# Substitutions in an antibody Fv against an AlpA family phage regulatory protein

Target, an AlpA family phage regulatory protein from Pseudomonadota: MATQIPFHNLPDSALLREKEMIPLLPWSAPTLWRRVKTGSFPQPIRLEGRITCWRWGDVRQWLDAQAQKVAA

Starting Fv, with VH and VL each numbered sequentially: VH: EVQLVQSGAEVKKPGSSVKVSCKASGGIFSHYPLSWVRQAPGQGLEWMGGIFLILGSLSYAQKFQGRVTITADESTSTAYMELSSLRSEDTAVYYCARMPILFRPDGSWGQGTLVTVSS VL: NFMLTQPHSVSESPGKTVTISCTRSSGKISKYLVYWYQQRPGSAPTTVIYRNNKRPSGVPDRFSGSIDSSSNSASLTISGLKTEDEADYYCQSDIWLMALFVFGGGTKLTVL

Co-folded model of the target and the binder:
Amino acid sequence: MATQIPFHNLPDSALLREKEMIPLLPWSAPTLWRRVKTGSFPQPIRLEGRITCWRWGDVRQWLDAQAQKVAA
Amino acid sequence: EVQLVQSGAEVKKPGSSVKVSCKASGGIFSHYPLSWVRQAPGQGLEWMGGIFLILGSLSYAQKFQGRVTITADESTSTAYMELSSLRSEDTAVYYCARMPILFRPDGSWGQGTLVTVSS
Amino acid sequence: NFMLTQPHSVSESPGKTVTISCTRSSGKISKYLVYWYQQRPGSAPTTVIYRNNKRPSGVPDRFSGSIDSSSNSASLTISGLKTEDEADYYCQSDIWLMALFVFGGGTKLTVL
């Protein structure tokens, strides 16, 4: 696979799709979507009305918050 | 259950290179970060670098920058570490390790590969 | 980058309690996660504490971990020391999104 830009170097505006996020999360896709629906995971956006994706900055902030909760 | 199996011991001359392999079984290879860590006789663990394929992340310790190359082949679930311009001080046991992360807390270590650099 | 500093050695008698410190050189230790490894001679390391204070299955509850924000340090505490606890212990922290992992220098625990 071609080398990807490391996530720590991505701008907060970078867009991720579900497949790119699932390995970072403790959930399967059905649980991810339940969390989106309840507001306990960031809302996605629709790219050109067809592609569902997330802003990296939103996902990163959520991951940081989860790390803080585990540390408490 | 993840097992990491490393290539066998090597004896090398100063100035040469060594390439150690680490084959993972269990789990999806790209979903776990993998580190290379060495330990010289009687010394502590020394992190050399790490790769996390799904995120496209690759980091090297400053001490090894320019001498170490870490690669991985997802199709064979195998990571590689190549260390060039070997010196006697590079004599060590080299480990690969699947590192624990936030939501994947179970790490594992390979059995280690002894690399001896002598004239 | 940051460093994790541990005492070179500690010793204590069977049945007593020992605490091994791990001090982070830059950045707040409370912002990241800390892991602890035990290594016996001739063996690869094994995890005794993950995510600051959690024990893997099979690790006795006399092993515990903690974070002290005021000293920017983590601690591994082993109570009820047994001779089998004699080993080298390493702390480790990460910036895992970068695949960056840092180990402390290690602490040799002697049980007298």
């Amino acid at each position: 696979m071609a080398t990807q830009i490391p996530f720590h170097n991505l701008p907060d505006s970078a867009l991720l799709r579900e497949k790119e996020m699932i390995p970072l999360l403790p959930w399967s896709a059905p649980t991810l979507w339940r969390r989106v629906k309840t507001g306990s995971f960031p809302q996605p956006i629709r790219l050109e009305g067809r592609i569902t994706c997330w802003r990296w900055g939103d996902v990163r902030q959520w991951l940081d918050a989860q790390a803080q909760k585990v540390a408490a | 259950e993840v097992q990491l199996v490393q290539s066998g011991a090597e004896v090398k001359k100063p100035g040469s290179s060594v390439k150690v392999s680490c084959k993972a079984s269990g789990g999806i290879f790209s979903h776990y970060p993998l580190s290379w860590v060495r330990q010289a006789p009687g010394q502590g663990l020394e992190w050399m670098g790490g790769i996390f394929l799904i995120l496209g992340s690759l980091s090297y310790a400053q001490k090894f920058q320019g001498r170490v190359t870490i690669t991985a082949d997802e199709s064979t679930s195998t990571a590689y570490m190549e260390l060039s311009s070997l010196r006697s001080e590079d004599t060590a046991v080299y480990y690969c390790a699947r590192m624990p992360i936030l939501f994947r807390p179970d790490g594992s270590w390979g059995q280690g590969t002894l690399v001896t650099v002598s004239s | 980058n940051f460093m994790l500093t541990q005492p070179h050695s500690v010793s204590e008698s069977p049945g007593k309690t020992v605490t091994i410190s791990c001090t982070r050189s830059s950045g707040k230790i409370s912002k990241y996660l800390v892991y602890w490894y035990q290594q016996r001679p001739g063996s690869a390391p094994t995890t005794v504490i993950y995510r600051n204070n959690k024990r893997p299955s099979g690790v006795p509850d006399r092993f515990s971990g903690s974070i002290d924000s005021s000293s920017n340090s983590a601690s591994l505490t082993i109570s009820g020391l047994k001779t089998e606890d004699e080993a080298d212990y390493y702390c480790q922290s990460d910036i895992w999104l970068m695949a960056l992992f840092v180990f402390g220098g290690g602490t040799k625990l002697t049980v007298l």

All structures and binding effects described here were predicted computationally, and none was measured.

## Mutant 1: VH R104G

With VH R104G, the Fv was predicted to bind the target far less strongly than the starting design. In CDR-H3, Arg104 had hydrogen-bonded to the backbone of target Pro23. Glycine has no side chain to donate such a bond, and the mutant could not be placed reliably on the target. Both the missing donor and a more flexible loop may have contributed. The starting design remained the current lead.

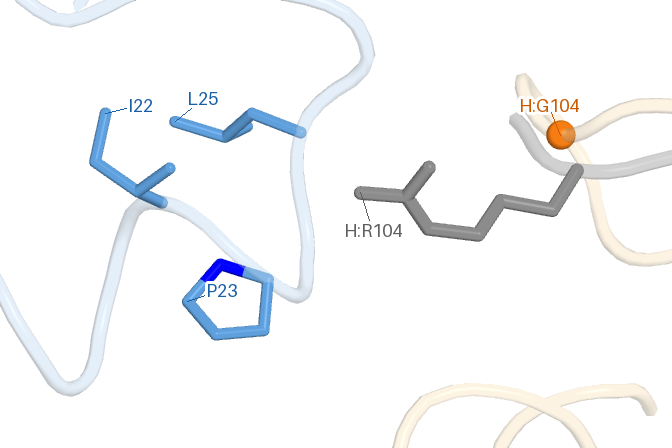
VH R104G near target Ile22, Pro23 and Leu25, with the old side chain in gray, the new residue in orange and target residues in blue. These views use one predicted model apiece and draw its polar contacts as dashes; some don't hold up in repeat predictions, and the text doesn't count them.

## Mutant 2: VH F103R

VH F103R was predicted to hinder binding severely. Phe103 of CDR-H3 had rested against target Leu25, Pro26, Trp62, Leu63 and Gln66, whereas the arginine mutant had no dependable binding mode. This largely nonpolar patch probably offered little compensation for burying a charge.

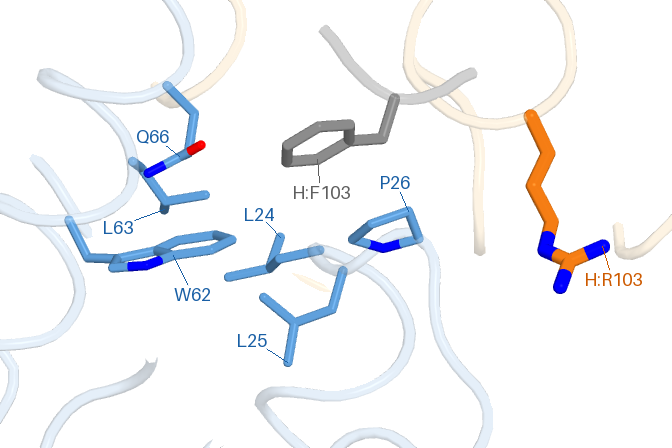
VH F103R overlaid on the earlier pose, with target Leu25, Pro26, Trp62, Leu63 and Gln66.

## Mutant 3: VH F103L

For VH F103L, the predicted outcome was a loss of affinity. Leucine kept the position hydrophobic and cost less than arginine had, but its placement was also uncertain. The comparison suggested that the patch around target Trp62 favored the size and flat face of phenylalanine as well as its hydrophobicity.

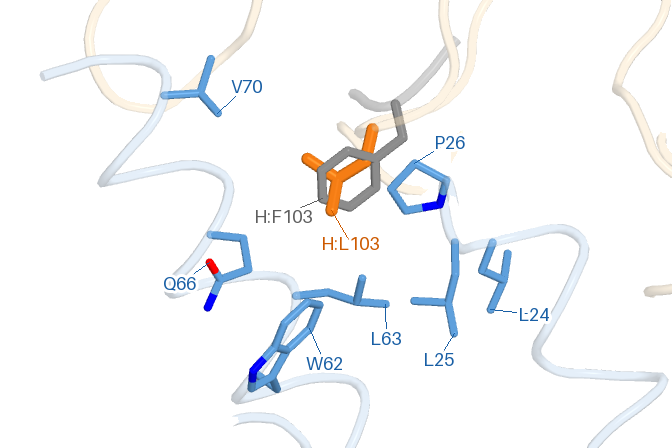
VH F103L among target Leu25, Pro26, Trp62, Leu63 and Gln66.

## Mutant 4: VH L102W

With VH L102W introduced, the computed affinity fell. Leu102 of CDR-H3 had lain against Leu63, Gln66 and Ala67 on a target helix. No convincing pose emerged with tryptophan, whose rigid indole may have been too bulky for that surface.

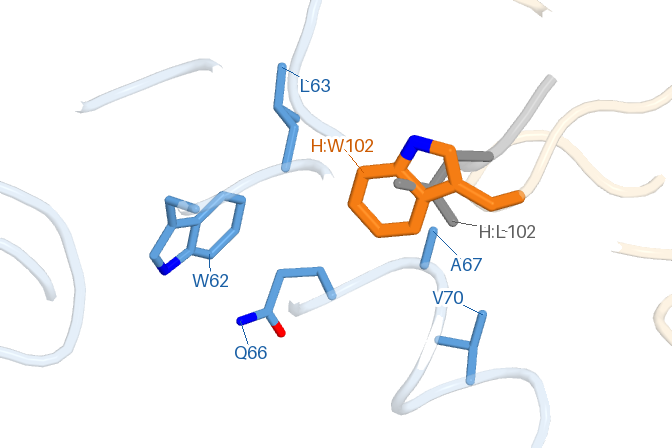
VH L102W beside target Trp62, Leu63, Gln66, Ala67 and Val70.

## Mutant 5: VH H31L and VL K31E

The mutant combining VH H31L and VL K31E was expected to bind far less avidly than the current lead. VH His31 in CDR-H1 had contacted target Pro23, and VL Lys31 in CDR-L1 had made a backbone hydrogen bond to target Gln68. The new complex was poorly defined, and the effect of removing the imidazole could not be separated from that of reversing the charge.

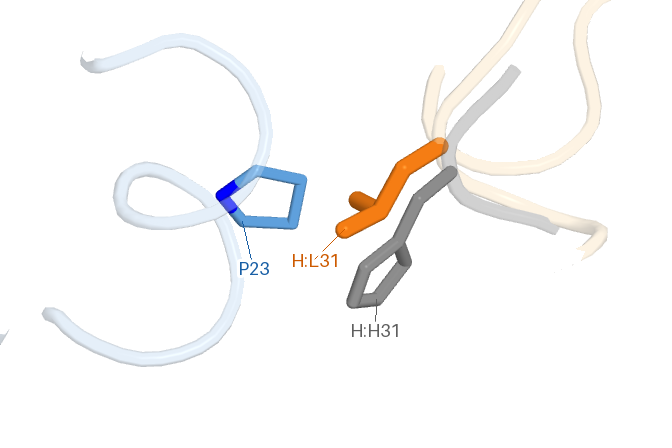
VH H31L overlaid on the earlier pose, next to target Pro23.

## Mutant 6: VH P100R and VH I101G

Given VH P100R and VH I101G together, the Fv was predicted to bind much less strongly. Neither CDR-H3 residue had touched the target consistently, so lost contacts did not explain the result or the mutant's uncertain pose. Replacing a rigid proline and adding a glycine may have loosened the loop that presented VH Leu102 and Phe103.

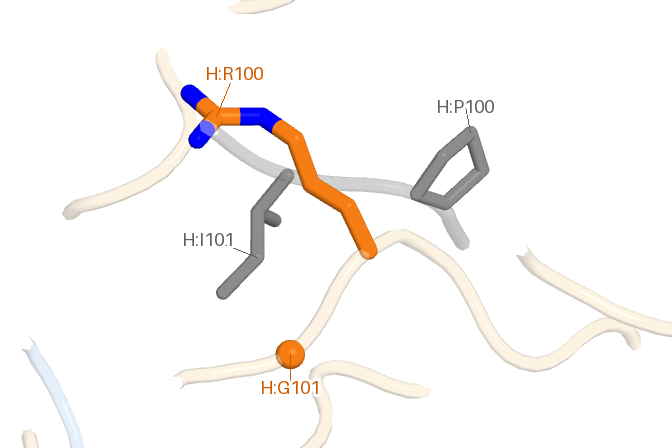
VH P100R and VH I101G overlaid on the earlier pose, with no target residue near enough to draw.

## Mutant 7: VL W96L

VL W96L was roughly binding-neutral in the prediction. Trp96 of CDR-L3 had only grazed target Leu24 and Leu63. In a shifted pose, the leucine met target Asp64, and neighboring VL Leu97 gained contact with target Leu63. The large ring therefore seemed dispensable in this setting, but the substitution was not kept.

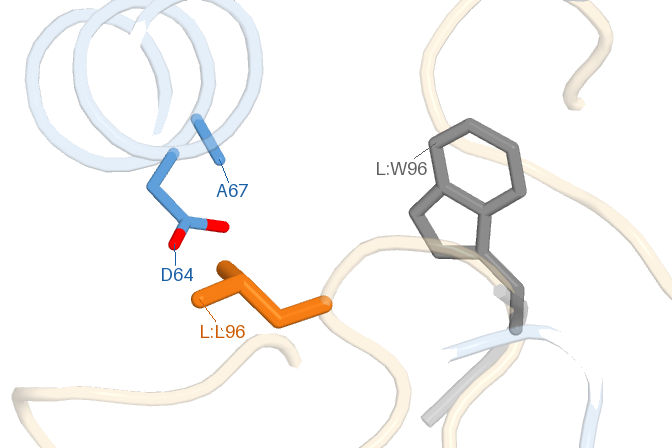
VL W96L near target Asp64 and Ala67, with the old binder superposed on the new pose.

## Mutant 8: VH R104Q and VL M98F

For VH R104Q with VL M98F, the predicted outcome was a gain of affinity. VH Gln104 preserved the hydrogen bond to the target Pro23 backbone, so that bond did not require a positive charge. In CDR-L3, Phe98 reached target Trp56, whereas methionine had lacked a steady partner.

The pose shifted, bringing VH Ile54 against target Glu20, VH Phe103 against target Leu24 and VL Leu33 against target Ala67, while VH Leu102 left target Gln66. Neither substitution could be credited alone, and both were carried forward in the new lead.

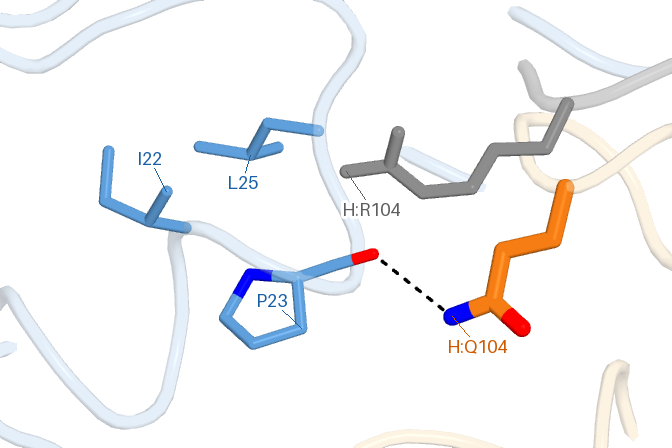
VH R104Q beside target Ile22, Pro23 and Leu25.

## Mutant 9: VL K31E

With VL K31E introduced alone, the modelled affinity fell sharply. VL Lys31 had only brushed target Gln68 in the current lead, too little to explain the loss or the lack of a settled pose. An electrostatic cause was plausible, since the same target helix carried Asp64. This charge reversal might also have sufficed to weaken mutant 5.

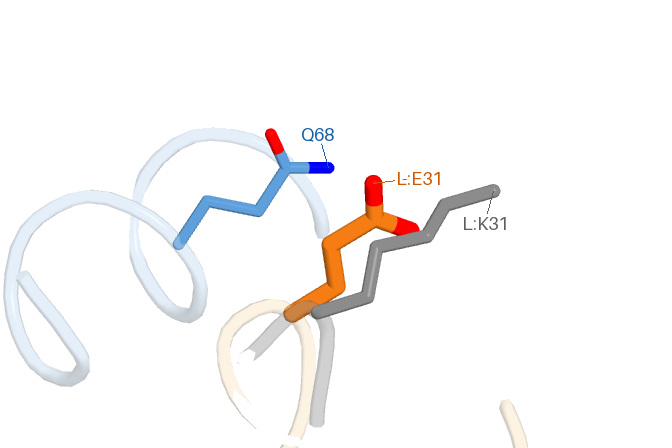
VL K31E overlaid on the earlier pose, near target Gln68.

## Mutant 10: VH I54Y and VL N52T

The mutant carrying VH I54Y and VL N52T was expected to bind much less avidly than the current lead. Ile54 of CDR-H2 had leaned on target Glu20, while Asn52 of CDR-L2 had skimmed target Val70 and Ala71. The mutant gave no trustworthy pose. Tyrosine may have crowded the target helix at Glu20, although an effect of the threonine could not be excluded.

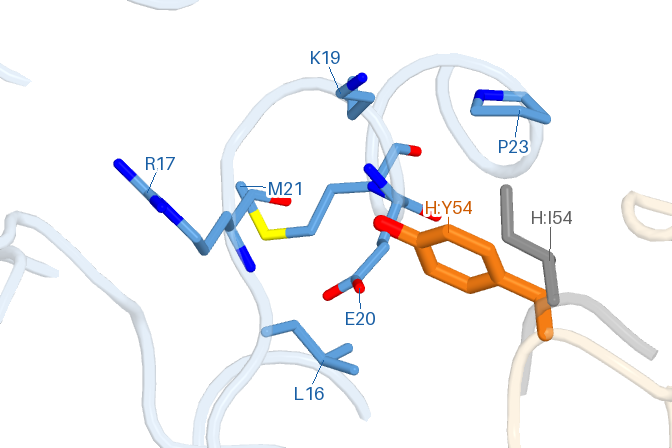
VH I54Y overlaid on the earlier pose, with target Leu16, Lys19, Glu20 and Pro23.

## Mutant 11: VH S57R and VH F103G

Once VH S57R and VH F103G were made, the Fv was predicted to bind far less strongly. Ser57 of CDR-H2 had made only glancing contact with target Phe7 and His8, but VH Phe103 had nestled among target Leu24, Leu25, Pro26, Trp62, Leu63 and Gln66. The mutant's position on the target was unresolved. Loss of the ring was a likely cause given mutants 2 and 3, though the arginine was not tested alone.

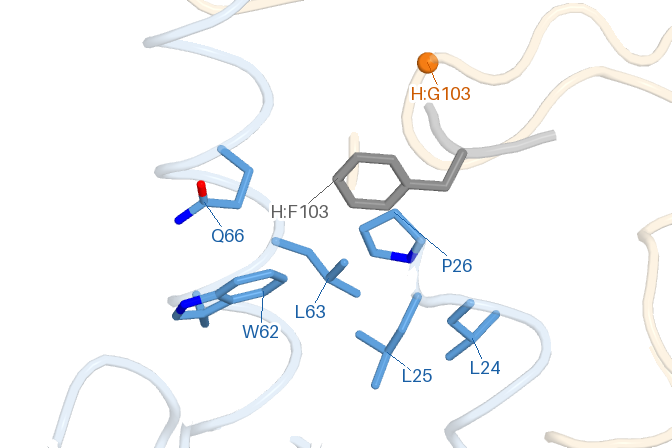
VH F103G overlaid on the earlier pose, with target Leu24, Leu25, Pro26, Trp62, Leu63 and Gln66.

## Mutant 12: VL L97H

VL L97H was predicted to help binding. Leu97 of CDR-L3 had contacted target Leu63. Histidine kept that contact and also lay against target Asp64, forming a hydrogen bond with it, while VH Leu102 regained target Gln66. A ring able both to pack and to hydrogen-bond apparently suited this boundary between nonpolar and acidic surface. The mutant became the current lead.

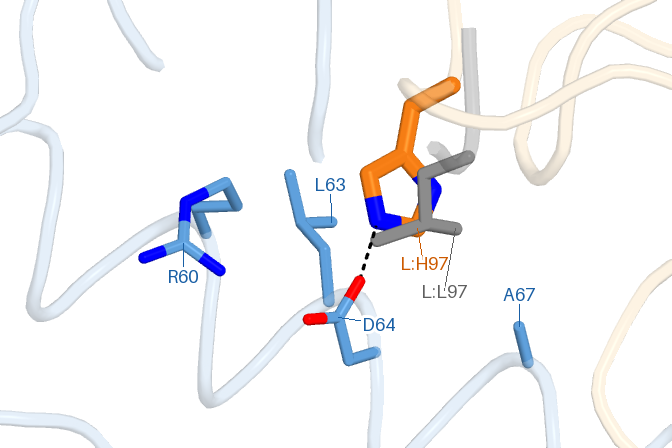
VL L97H among target Arg60, Leu63, Asp64 and Ala67.

## Mutant 13: VL F98M

For VL F98M, a return to the starting residue, the prediction was a gain of affinity. VL Phe98 had sat against target Leu24 and Trp56, whereas methionine reached target Phe7 and Asn9 in a shifted pose. VH Leu55 exchanged target Glu20 for Trp56, VL Trp96 exchanged target Arg60 for Leu63, and VL His97 exchanged target Leu63 for Trp56.

The flexible methionine may have made room for other residues around target Trp56. The result also hinted that phenylalanine had not driven the gain in mutant 8, although the background had since changed. This mutant became the current lead.

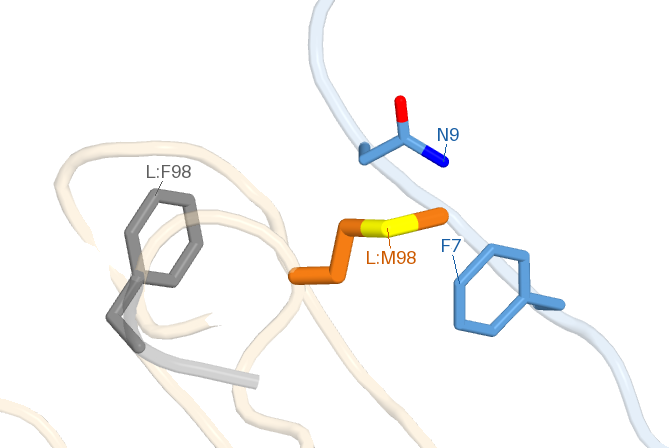
VL F98M near target Phe7 and Asn9, with the old binder superposed on the new pose.

## Mutant 14: VL F101Y

With VL F101Y introduced, the computed affinity held about steady. Phe101 of CDR-L3 had no consistent target contact, and tyrosine only just reached target Gln4. VH Trp47 also met target Gln4, and VH Leu58 gained packing and a backbone hydrogen bond with target Phe7. However, VH Phe103 lost target Leu24 and VL Met98 lost target Phe7. These changes may have cancelled out, and the current lead was retained.

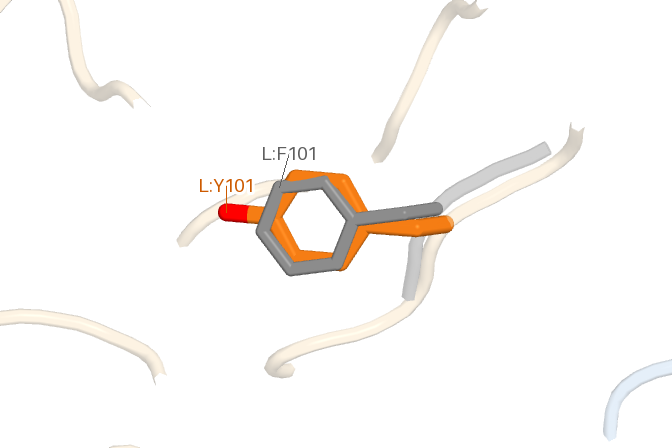
VL F101Y, with no target residue near enough to draw.

## Mutant 15: VH Q104H and VL F101Y

The mutant pairing VH Q104H with VL F101Y was expected to bind more avidly than the current lead. VH His104 kept glutamine's hydrogen bond to the target Pro23 backbone and also bonded to the backbone of target Leu25. VL Tyr101 made no lasting contact. VH Leu55 and Ile101 gained target Leu24 and VH Leu102 gained target Leu63, while VH Phe103 lost target Leu24 and VL Trp96 lost target Trp56.

Because VL F101Y alone had been about neutral, the histidine probably supplied the gain, perhaps by holding its polar ring against the exposed backbone. Both substitutions entered the current lead.

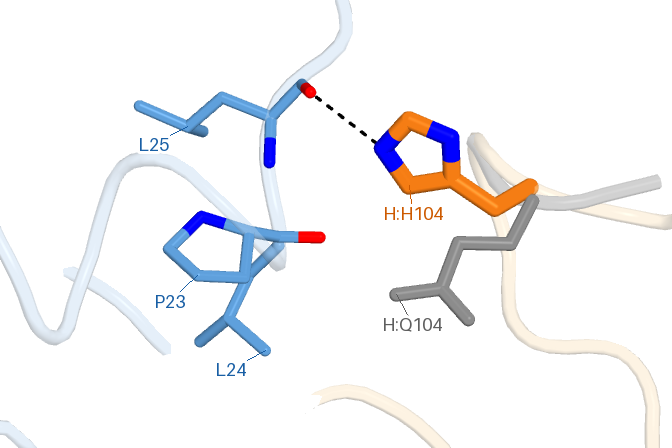
VH Q104H beside target Pro23, Leu24 and Leu25.

## Mutant 16: VH H104K and VL L100E

After VH H104K and VL L100E, the Fv was predicted to bind far less strongly. VH Lys104 retained the bonds to the backbone of target Pro23 and Leu25, and position 100 of CDR-L3 had no steady target contact before or after. Elsewhere, VH Leu58 lost its backbone hydrogen bond with target His8. These contacts hardly explained so large a drop. Either new charge may have been costly to accommodate, and neither substitution was kept.

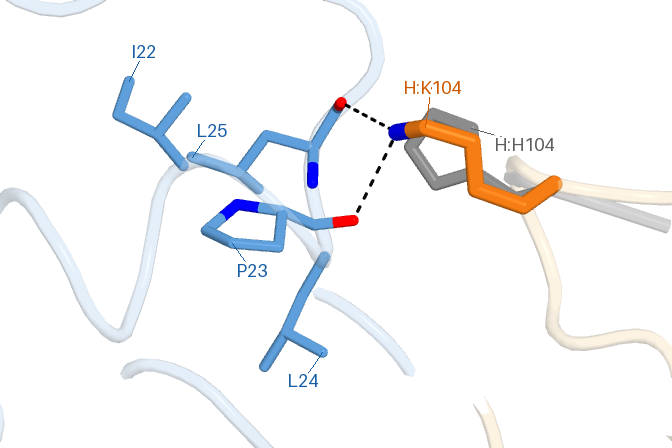
VH H104K beside target Ile22, Pro23, Leu24 and Leu25.

## Mutant 17: VH L58N

VH L58N was predicted to hinder binding greatly. Leu58 of CDR-H2 had paired backbone to backbone with target Phe7 and His8 while packing against both. Asparagine kept only the backbone bond to His8. The nonpolar side chain probably helped hold the loop against this target strand, so the backbone pairing may have depended on it too. The current lead stayed unchanged.

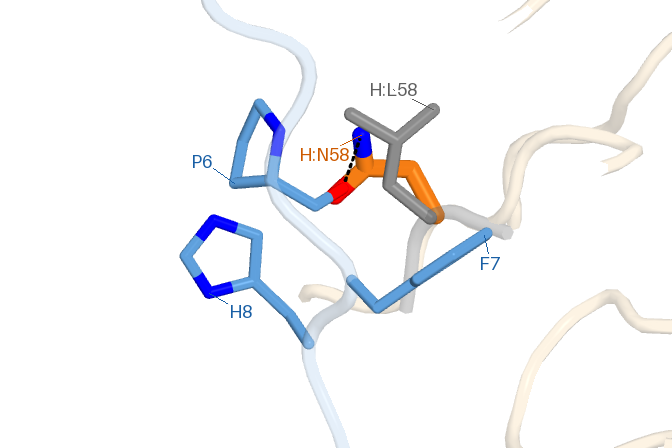
VH L58N beside target Pro6, Phe7 and His8.

## Final design and target preferences

Mutant 15 ranked best overall and was predicted to bind far better than the starting design. It differed from the start by VH R104H, VL L97H and VL F101Y.

Final Fv: VH: EVQLVQSGAEVKKPGSSVKVSCKASGGIFSHYPLSWVRQAPGQGLEWMGGIFLILGSLSYAQKFQGRVTITADESTSTAYMELSSLRSEDTAVYYCARMPILFHPDGSWGQGTLVTVSS VL: NFMLTQPHSVSESPGKTVTISCTRSSGKISKYLVYWYQQRPGSAPTTVIYRNNKRPSGVPDRFSGSIDSSSNSASLTISGLKTEDEADYYCQSDIWHMALYVFGGGTKLTVL

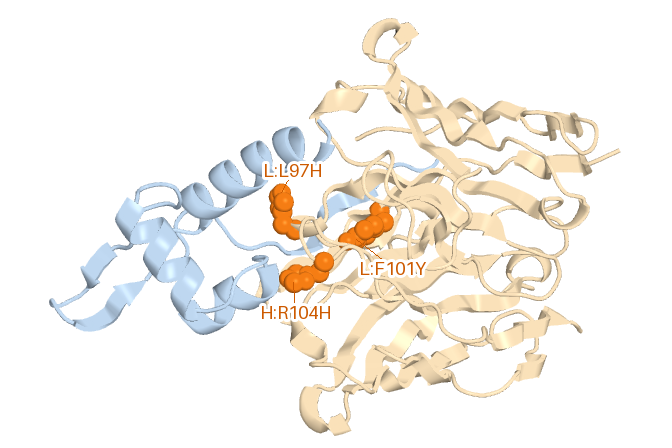
The final complex, with the target in pale blue, the binder in pale orange and side chains that differ from the start as orange spheres.

The predictions favored a mainly hydrophobic interface built around CDR-H3. At VH 103, phenylalanine suited the patch of target Leu25, Pro26, Trp62, Leu63 and Gln66 better than leucine or arginine. At VH 102, leucine was preferred to tryptophan against the target helix. VH 104 did best with histidine, which hydrogen-bonded to the backbone of target Pro23 and Leu25.

In CDR-H2, the favored design used Leu58 for packing and backbone pairing with the target strand at Phe7 and His8, supported by framework VH Tyr60. Nonpolar VH Phe52, Ile54 and Leu55 covered the area around target Pro23 and Leu24. In CDR-L3, the predictions favored histidine at 97 and flexible methionine at 98. These finally rested on target Trp56 and Pro6, respectively, so the earlier bond to target Asp64 may not have been histidine's only advantage.

The predictions argued against shrinking or charging VH 103, enlarging VH 102, placing a small polar residue at VH 58, glycine at VH 104 and glutamate at VL 31. Replacing VH Pro100 and Ile101 together was also disfavored, which suggested that loop residues can matter even without steady target contacts.